Designing a minibinder for 8-oxo-dGTP diphosphatase

The target is 8-oxo-dGTP diphosphatase from Chlorobiaceae, a type of enzyme that hydrolyses an oxidized nucleotide.

Target sequence: MHTFTFCPKCGTPLQEAVIENRDRQQCPACSWIHYRNPLPVTIAFARNQDDELLVIRRAHPPAENEWALPGGFLETGETPEEGCLRELLEETSLKGRVEGLIGAYHRENEMYGSLLVIAYKIIVHTPEIRINHEVHEAGFYHPDALPDIRIPLHNQIISDAASLVSPGSLR

Starting binder, 64 residues: VNDSYPSFSSHNRQKRRIYEEQYNANLMAKFAALANMKDGEEKRARVAAIEAEMERLRKLIAAV

Predicted complex (target, then binder):
Amino acid sequence: MHTFTFCPKCGTPLQEAVIENRDRQQCPACSWIHYRNPLPVTIAFARNQDDELLVIRRAHPPAENEWALPGGFLETGETPEEGCLRELLEETSLKGRVEGLIGAYHRENEMYGSLLVIAYKIIVHTPEIRINHEVHEAGFYHPDALPDIRIPLHNQIISDAASLVSPGSLR
Amino acid sequence: VNDSYPSFSSHNRQKRRIYEEQYNANLMAKFAALANMKDGEEKRARVAAIEAEMERLRKLIAAV
Repeated sequence: MHTFTFCPKCGTPLQEAVIENRDRQQCPACSWIHYRNPLPVTIAFARNQDDELLVIRRAHPPAENEWALPGGFLETGETPEEGCLRELLEETSLKGRVEGLIGAYHRENEMYGSLLVIAYKIIVHTPEIRINHEVHEAGFYHPDALPDIRIPLHNQIISDAASLVSPGSLR
Repeated sequence: VNDSYPSFSSHNRQKRRIYEEQYNANLMAKFAALANMKDGEEKRARVAAIEAEMERLRKLIAAV
């Protein structure tokens, strides 16, 4: 849980208060309020020119050794699309472009609290994966031959991506 | 298996950022206590507790 004992603006001990019908921390001296907004995360549903899906096997906790889609926290100063492409580049050295939004999802995380997860469909246009220390292995797989992905949100994203009408298929 | 796992590098940056914010809040509290509290046992106890929390956070930041 992301909480403070002392006000980060002035150092006065924080108090619990009900503000706008929510339990929040408030500074009694300078009126600073700790708004615990959801943290934004992006996830890449990235495919190559042969329509194969990029998946990685995670090298570290949490979910060590699990197959997953690439992704990470959005940083200040970037759009969600830019953040998603940056995480893809950091983890795999792959470059691509965002084709569209798959969906936005709410999740709860014990350490971070609420997460806003934004999943993008990406076309990768560079052929060579170079993994970093976060990844044991990575590869492009045909949808019928994916490794066993056991992370429920990632399976939901894959299912939702398969249900989308392609741009050429719109009524 | 649990939902939604940001990359380890992204996770570590966010975790470090959270710990650094907490450290800075404690630093502000230390300076406020030193400047504004009367000298005595309550002040010493407050500063000692803050310094202990800052050391805990420093170790967490270093381990990230």

The site runs from the target's N-terminal loop, around Phe4 and Phe6, past Leu39, Phe73 and Tyr112, to a region bearing Arg58, Glu87 and Glu134. The binder meets it mainly with an opening loop and the first of two helices.

Nothing here is measured in a lab: all structures and outcomes come from computer prediction. Each step makes substitutions in the template, the best binder so far, and is compared with it.

Step 1. What does p.Ser7Arg do in the binder's opening loop? Result: no predicted change, and the template stays. Ser7 hydrogen-bonds to the target's Gly71 backbone and Glu87, and rests against Glu91. Arginine gives up these contacts and sits near the like charge of target Arg58. The contacts do not explain why this is tolerated.

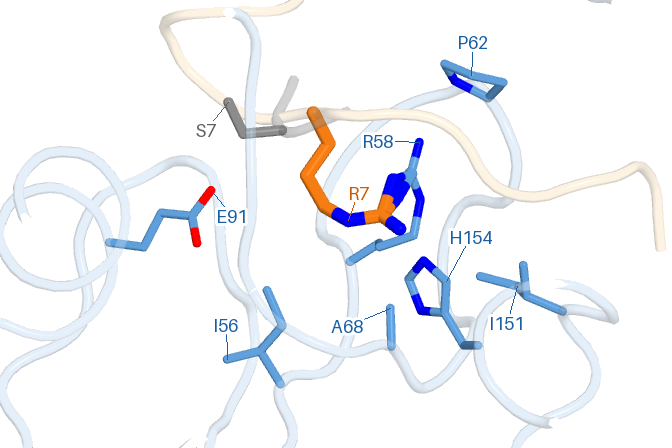
The p.Ser7Arg substitution near target Arg58 and Glu91, with the old side chain gray, the new one orange and target residues blue. Here and below, any dashes link polar atoms that lie close in one sampled model; the text follows the consensus of the predictions, so the two can differ.

Step 2. What follows from p.Phe8Tyr, at the start of the first helix? Result: the prediction is about level, so Phe8 stays. Both rings lie against target His60 and Glu134. Tyrosine also reaches target His133, to no evident benefit.

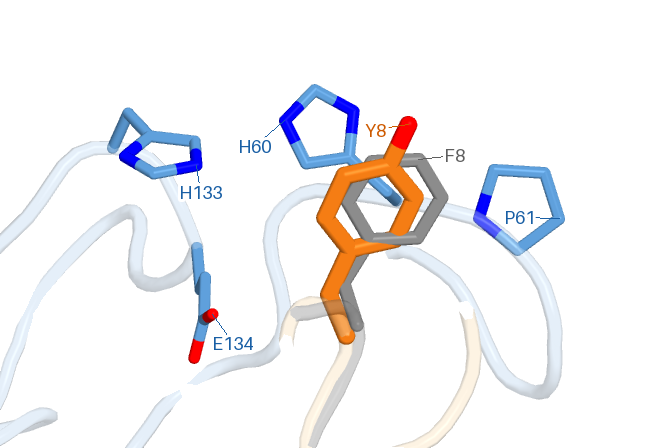
The p.Phe8Tyr substitution with target His60, His133 and Glu134.

Step 3. How does p.Gln14Met fare, further along that helix? Result: a large predicted gain, making this the new template. Both side chains sit against target Leu39, Phe73 and Tyr112. Methionine probably suits this hydrophobic patch because it covers it without burying a polar amide. Contacts also shift further along the helix, where binder Ile18 now meets target Met111.

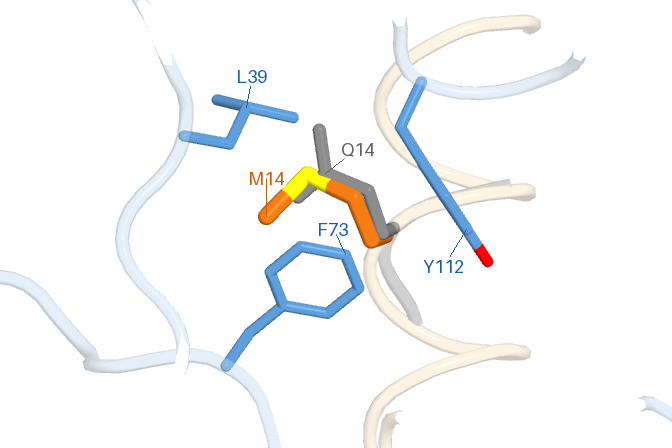
The p.Gln14Met substitution with target Leu39, Phe73 and Tyr112.

Step 4. What happens with p.Ala32Leu, late in the first helix? Result: a large predicted loss, and Ala32 is retained. Alanine nestles against target Cys10. The leucine variant cannot be placed reliably on the target, so crowding is a possible cause that its contacts cannot confirm.

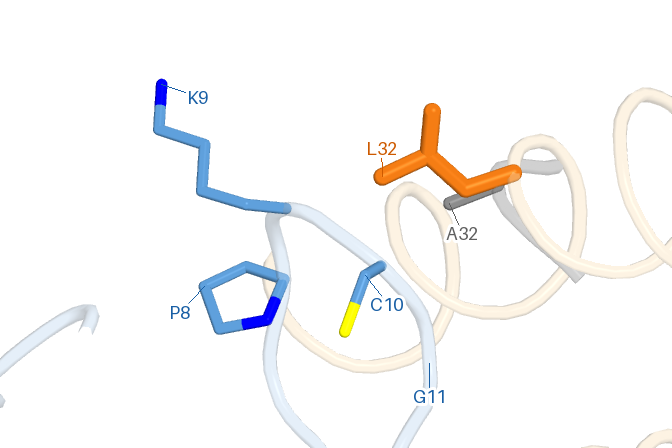
The p.Ala32Leu variant, laid onto the earlier design's pose, with target Pro8, Lys9, Cys10 and Gly11.

Step 5. And p.Ala33Val, one position along? Result: a predicted gain, which enters the template. Alanine only grazes target Cys10, whereas valine sits against target Gly11. The extra methyl groups plausibly close a gap over a residue that has no side chain.

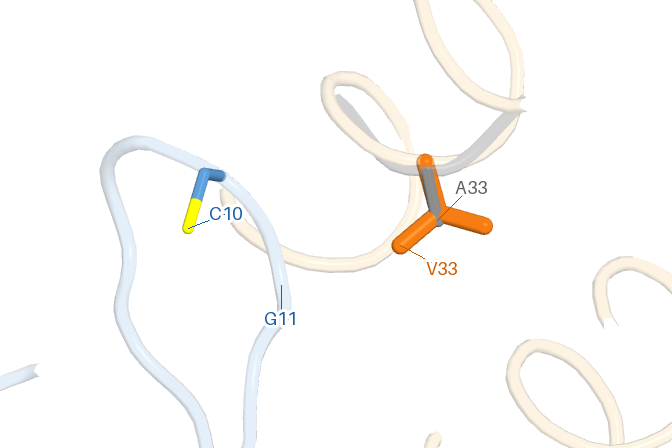
The p.Ala33Val substitution with target Cys10 and Gly11.

Step 6. What does p.Ala29Val do, a helical turn earlier? Result: the predicted loss is large, and the template stands. Ala29 lies against target Phe6, while the valine variant has no dependable modelled position. A branched side chain may not fit where the helix passes close to this loop.

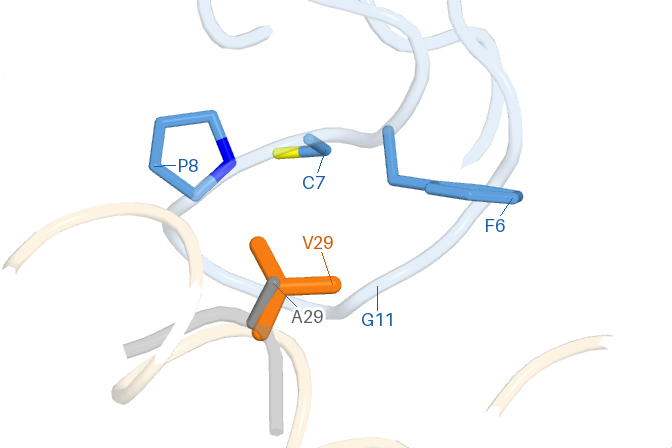
The p.Ala29Val substitution with target Phe6, Cys7, Pro8 and Gly11.

Step 7. How do p.Ser4Ala, p.Phe8Tyr and p.His11Met fare together? Result: a predicted gain, and all three are carried forward. Position 4 trades contact with target Asn109 for a backbone hydrogen bond to target His154. Tyr8 keeps the contacts of Phe8. Met11 loses histidine's side-chain hydrogen bond to target Tyr112, but keeps the backbone bond and still lies against that ring and target Pro62. Tyr8 alone was neutral earlier, which points toward the other two without isolating either.

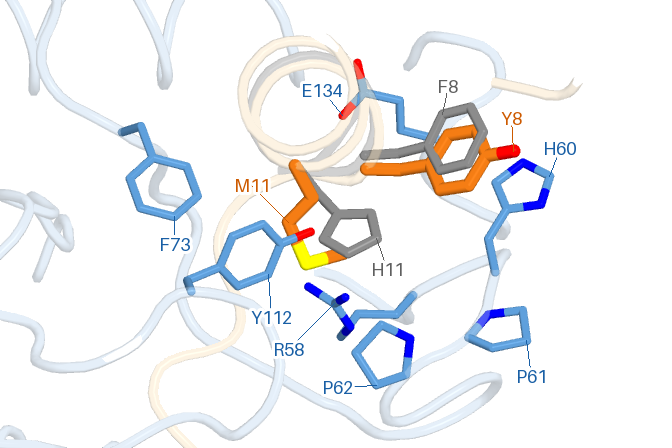
The p.His11Met and p.Phe8Tyr substitutions with target His60, Pro62, Tyr112 and Glu134.

Step 8. What comes of p.Arg17Leu, p.Tyr19Asn and p.Glu21Ile in the first helix? Result: a large predicted loss, so none is kept. Arg17's salt bridge to target Glu75 disappears, as does Tyr19's contact with target Met111. Ile21 stays on target Phe4 and adds Met1. The lost contacts may outweigh this addition, but the blame cannot be divided.

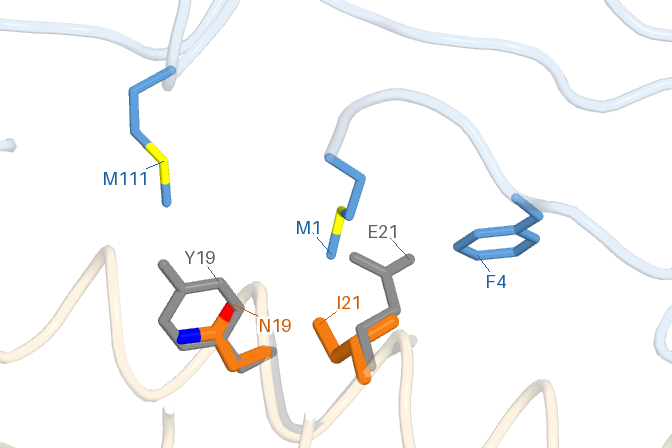
The p.Glu21Ile and p.Tyr19Asn substitutions with target Met1, Phe4 and Met111.

Step 9. What is the effect of p.Tyr8Leu? Result: the predicted effect is neutral, and Tyr8 remains. Leucine also lies against target His60 and Glu134 and keeps the backbone hydrogen bond to Glu134. This position seems not to need an aromatic ring.

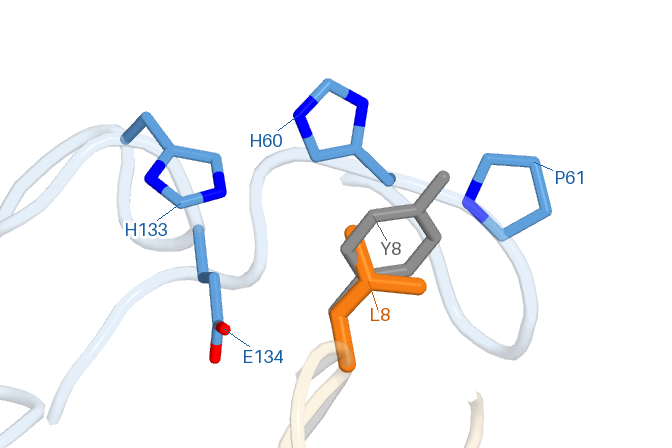
The p.Tyr8Leu substitution with target His60, His133 and Glu134.

Step 10. What about p.Tyr5Leu, p.Ser9Gln and p.Ala29Glu combined? Result: the template is kept after a large predicted loss. In it, Tyr5 lies among target Arg58, Pro62, Ala63 and Ile151, Ser9's backbone bonds to target Glu134, and Ala29 skims the target's N-terminal loop. The variant's placement is too uncertain to read contacts from. Enlarging position 29 is again a suspect, though either other substitution could contribute.

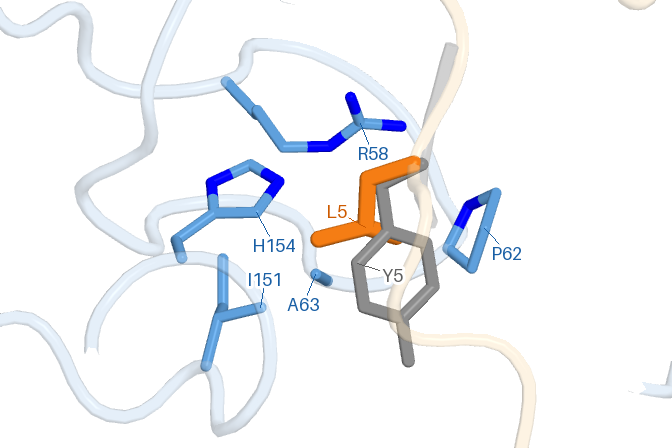
The p.Tyr5Leu substitution with target Arg58, Pro62, Ala63 and Ile151.

Step 11. How does p.Ala32Leu behave in the current template? Result: a predicted loss, and alanine stays. This time leucine can be placed, touching target Lys9 as well as Cys10. Taken with step 4, this suggests that a small side chain lets the helix sit better against the loop.

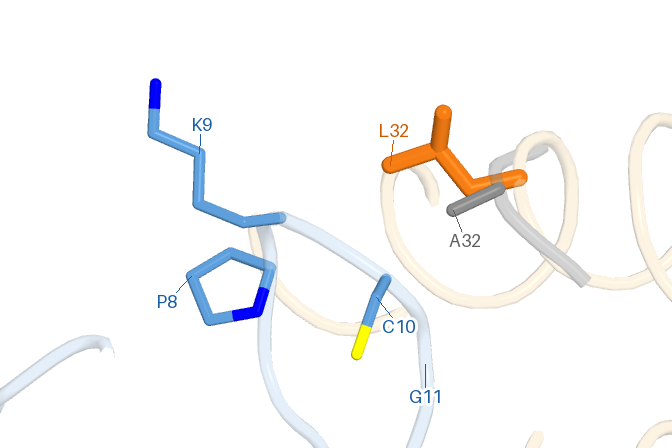
The p.Ala32Leu substitution with target Lys9 and Cys10.

Step 12. What does p.Met11Trp do? Result: it brings a predicted loss and is dropped. Tryptophan reaches target Phe73 and Met111 and still touches Tyr112, but gives up Pro62 and the backbone bond to Tyr112. Binder Met14 also loses contact with Tyr112, so the bulky ring probably disturbs the surrounding fit.

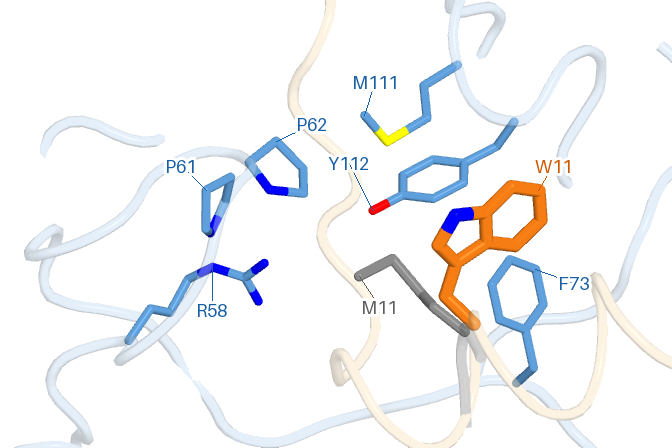
The p.Met11Trp substitution with target Pro62, Phe73, Met111 and Tyr112.

Step 13. How does p.Met28Phe fare in the first helix? Result: little changes in the prediction, and Met28 stays. Either hydrophobic side chain rests on target Pro8, and the ring finds no further partner.

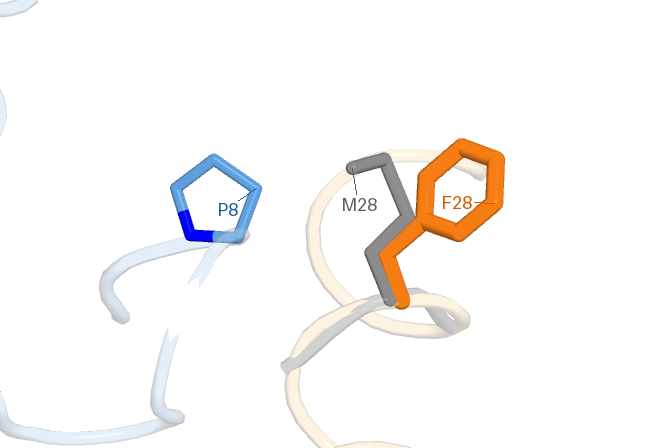
The p.Met28Phe substitution with target Pro8.

Step 14. What follows from p.Glu21Phe? Result: a predicted loss, leaving Glu21 in place. Both residues lie against target Phe4. Pairing aromatic rings might seem attractive, and the contacts do not explain the decline.

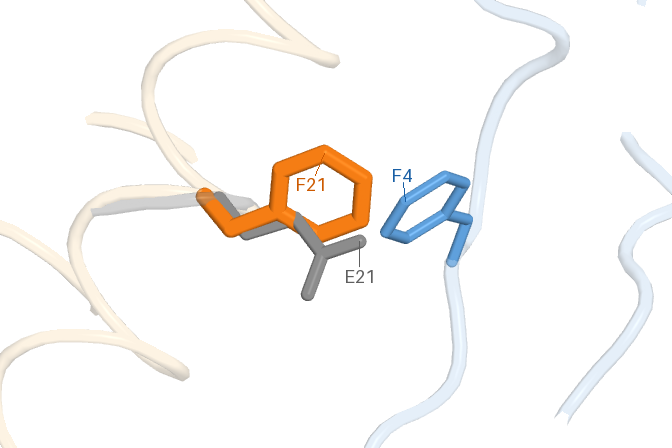
The p.Glu21Phe substitution with target Phe4.

Step 15. What happens with p.Ser10Gly and p.Asn26Gln in the first helix, plus p.Glu53Ser in the second? Result: the set gives a predicted loss and is not kept. Ser10 fits against target Gly72 and Phe73 and hydrogen-bonds to the Phe73 backbone, whereas glycine only brushes Phe73. Binder Ser7 also loses its bond to target Glu87. Gln26 gains a bond to the backbone of target Phe6, and position 53 stays marginal. Glycine, which also tends to loosen helices, is a plausible but unproven cause.

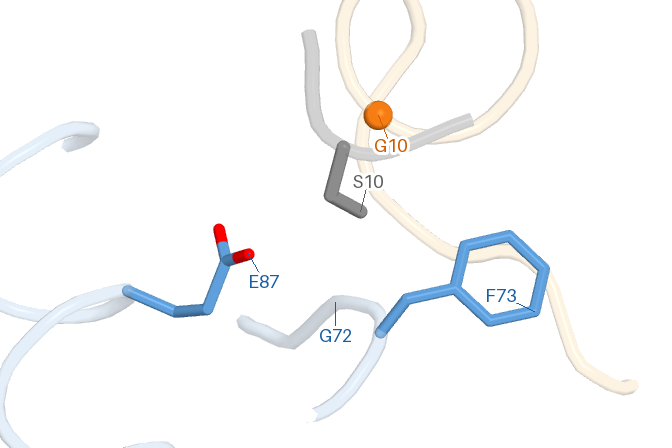
The p.Ser10Gly substitution with target Gly72, Phe73 and Glu87.

Step 16. What is the effect of p.Ile18Asn, midway along the first helix? Result: a predicted loss, so Ile18 is retained. Isoleucine spans target His2, Met111 and Tyr112, while asparagine keeps only His2. Binder Tyr19 also leaves Met111. A polar side chain probably covers this hydrophobic surface poorly.

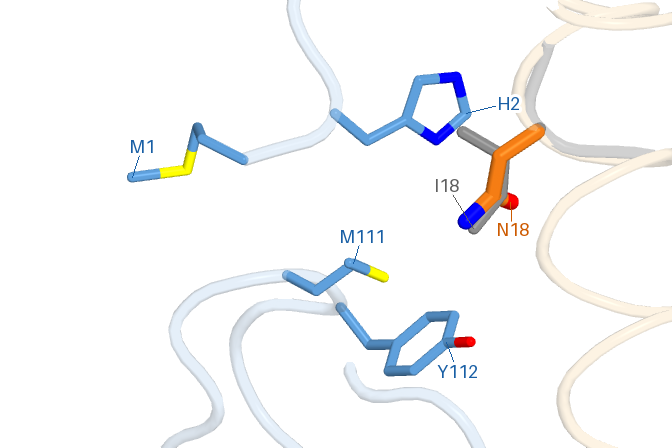
The p.Ile18Asn substitution with target His2, Met111 and Tyr112.

Step 17. How do p.Asn2Leu, p.Pro6Tyr and p.Ile18Thr fare together? Result: they yield a predicted loss, and the template holds. Leu2 loses asparagine's hydrogen bond to target Asn109. Tyr6 keeps proline's contacts with target Val41, Arg58, Gly72 and Phe73, and adds Tyr112. Thr18 touches only target Met111. That reduced coverage echoes step 16, although no single substitution is isolated here.

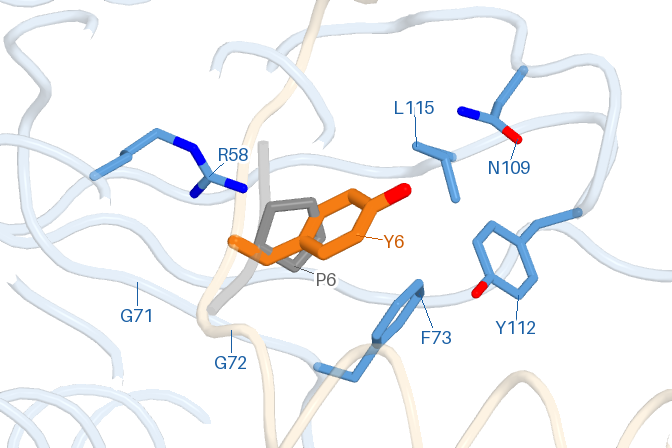
The p.Pro6Tyr substitution with target Arg58, Gly72, Phe73 and Tyr112.

Step 18. What does p.Met14Val do? Result: no clear predicted difference, and Met14 stays. Valine no longer reaches target Leu39 but keeps Phe73 and Tyr112, while binder Met11 now touches Phe73 too. With glutamine faring far worse than methionine, nonpolar character seems to matter more here than length.

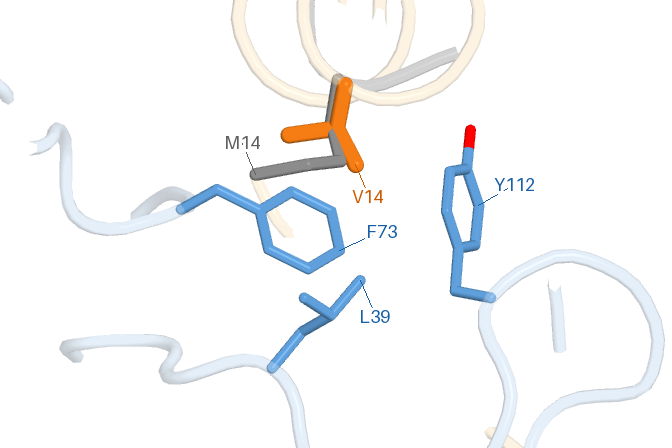
The p.Met14Val substitution with target Leu39, Phe73 and Tyr112.

Step 19. What comes of p.Asn2Trp in the opening loop? Result: the prediction is essentially unchanged, and Asn2 is kept. Tryptophan replaces the hydrogen bond to target Asn109 with packing against Asn109, Tyr112 and Leu115, perhaps an even trade.

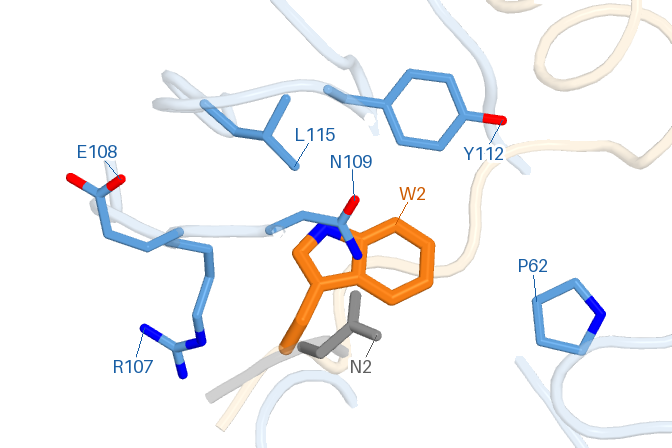
The p.Asn2Trp substitution with target Asn109, Tyr112 and Leu115.

The best design is the template from step 7, carrying p.Ser4Ala, p.Phe8Tyr, p.His11Met, p.Gln14Met and p.Ala33Val. It shows a large predicted gain over the start, and its interface is modelled with confidence.

Final binder: VNDAYPSYSSMNRMKRRIYEEQYNANLMAKFAVLANMKDGEEKRARVAAIEAEMERLRKLIAAV

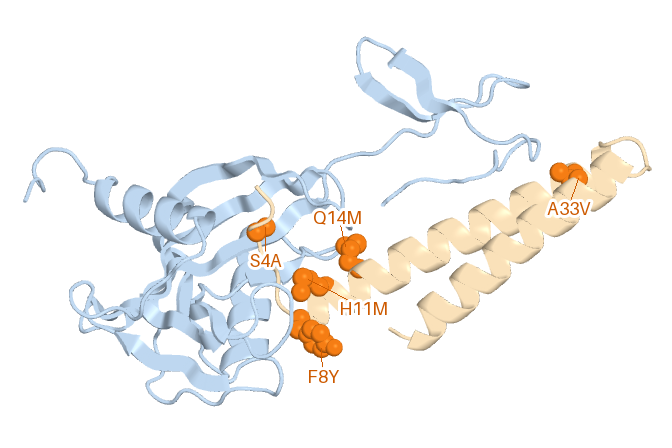
The final complex, with the target pale blue, the binder pale orange and side chains that differ from the start as orange spheres.

What does this target want from a binder? The predictions chiefly favor hydrophobic cover for target Phe73, Met111 and Tyr112, supplied by methionine or valine at binder position 14 and isoleucine at 18. Methionine is preferred to tryptophan at 11. Against the target's N-terminal loop, they favor alanine at binder positions 29 and 32 and valine at 33.

Binder Tyr5, Ser10, Arg17 and Tyr19 provide packing, hydrogen bonds or a salt bridge that look worth keeping, though they were changed only in groups. Binder positions 2, 7, 8 and 28 tolerate the single substitutions tried. The predictions argue against polar amides at 14 and 18, extra bulk at 29 and 32, and large aromatic rings at 11 and 21.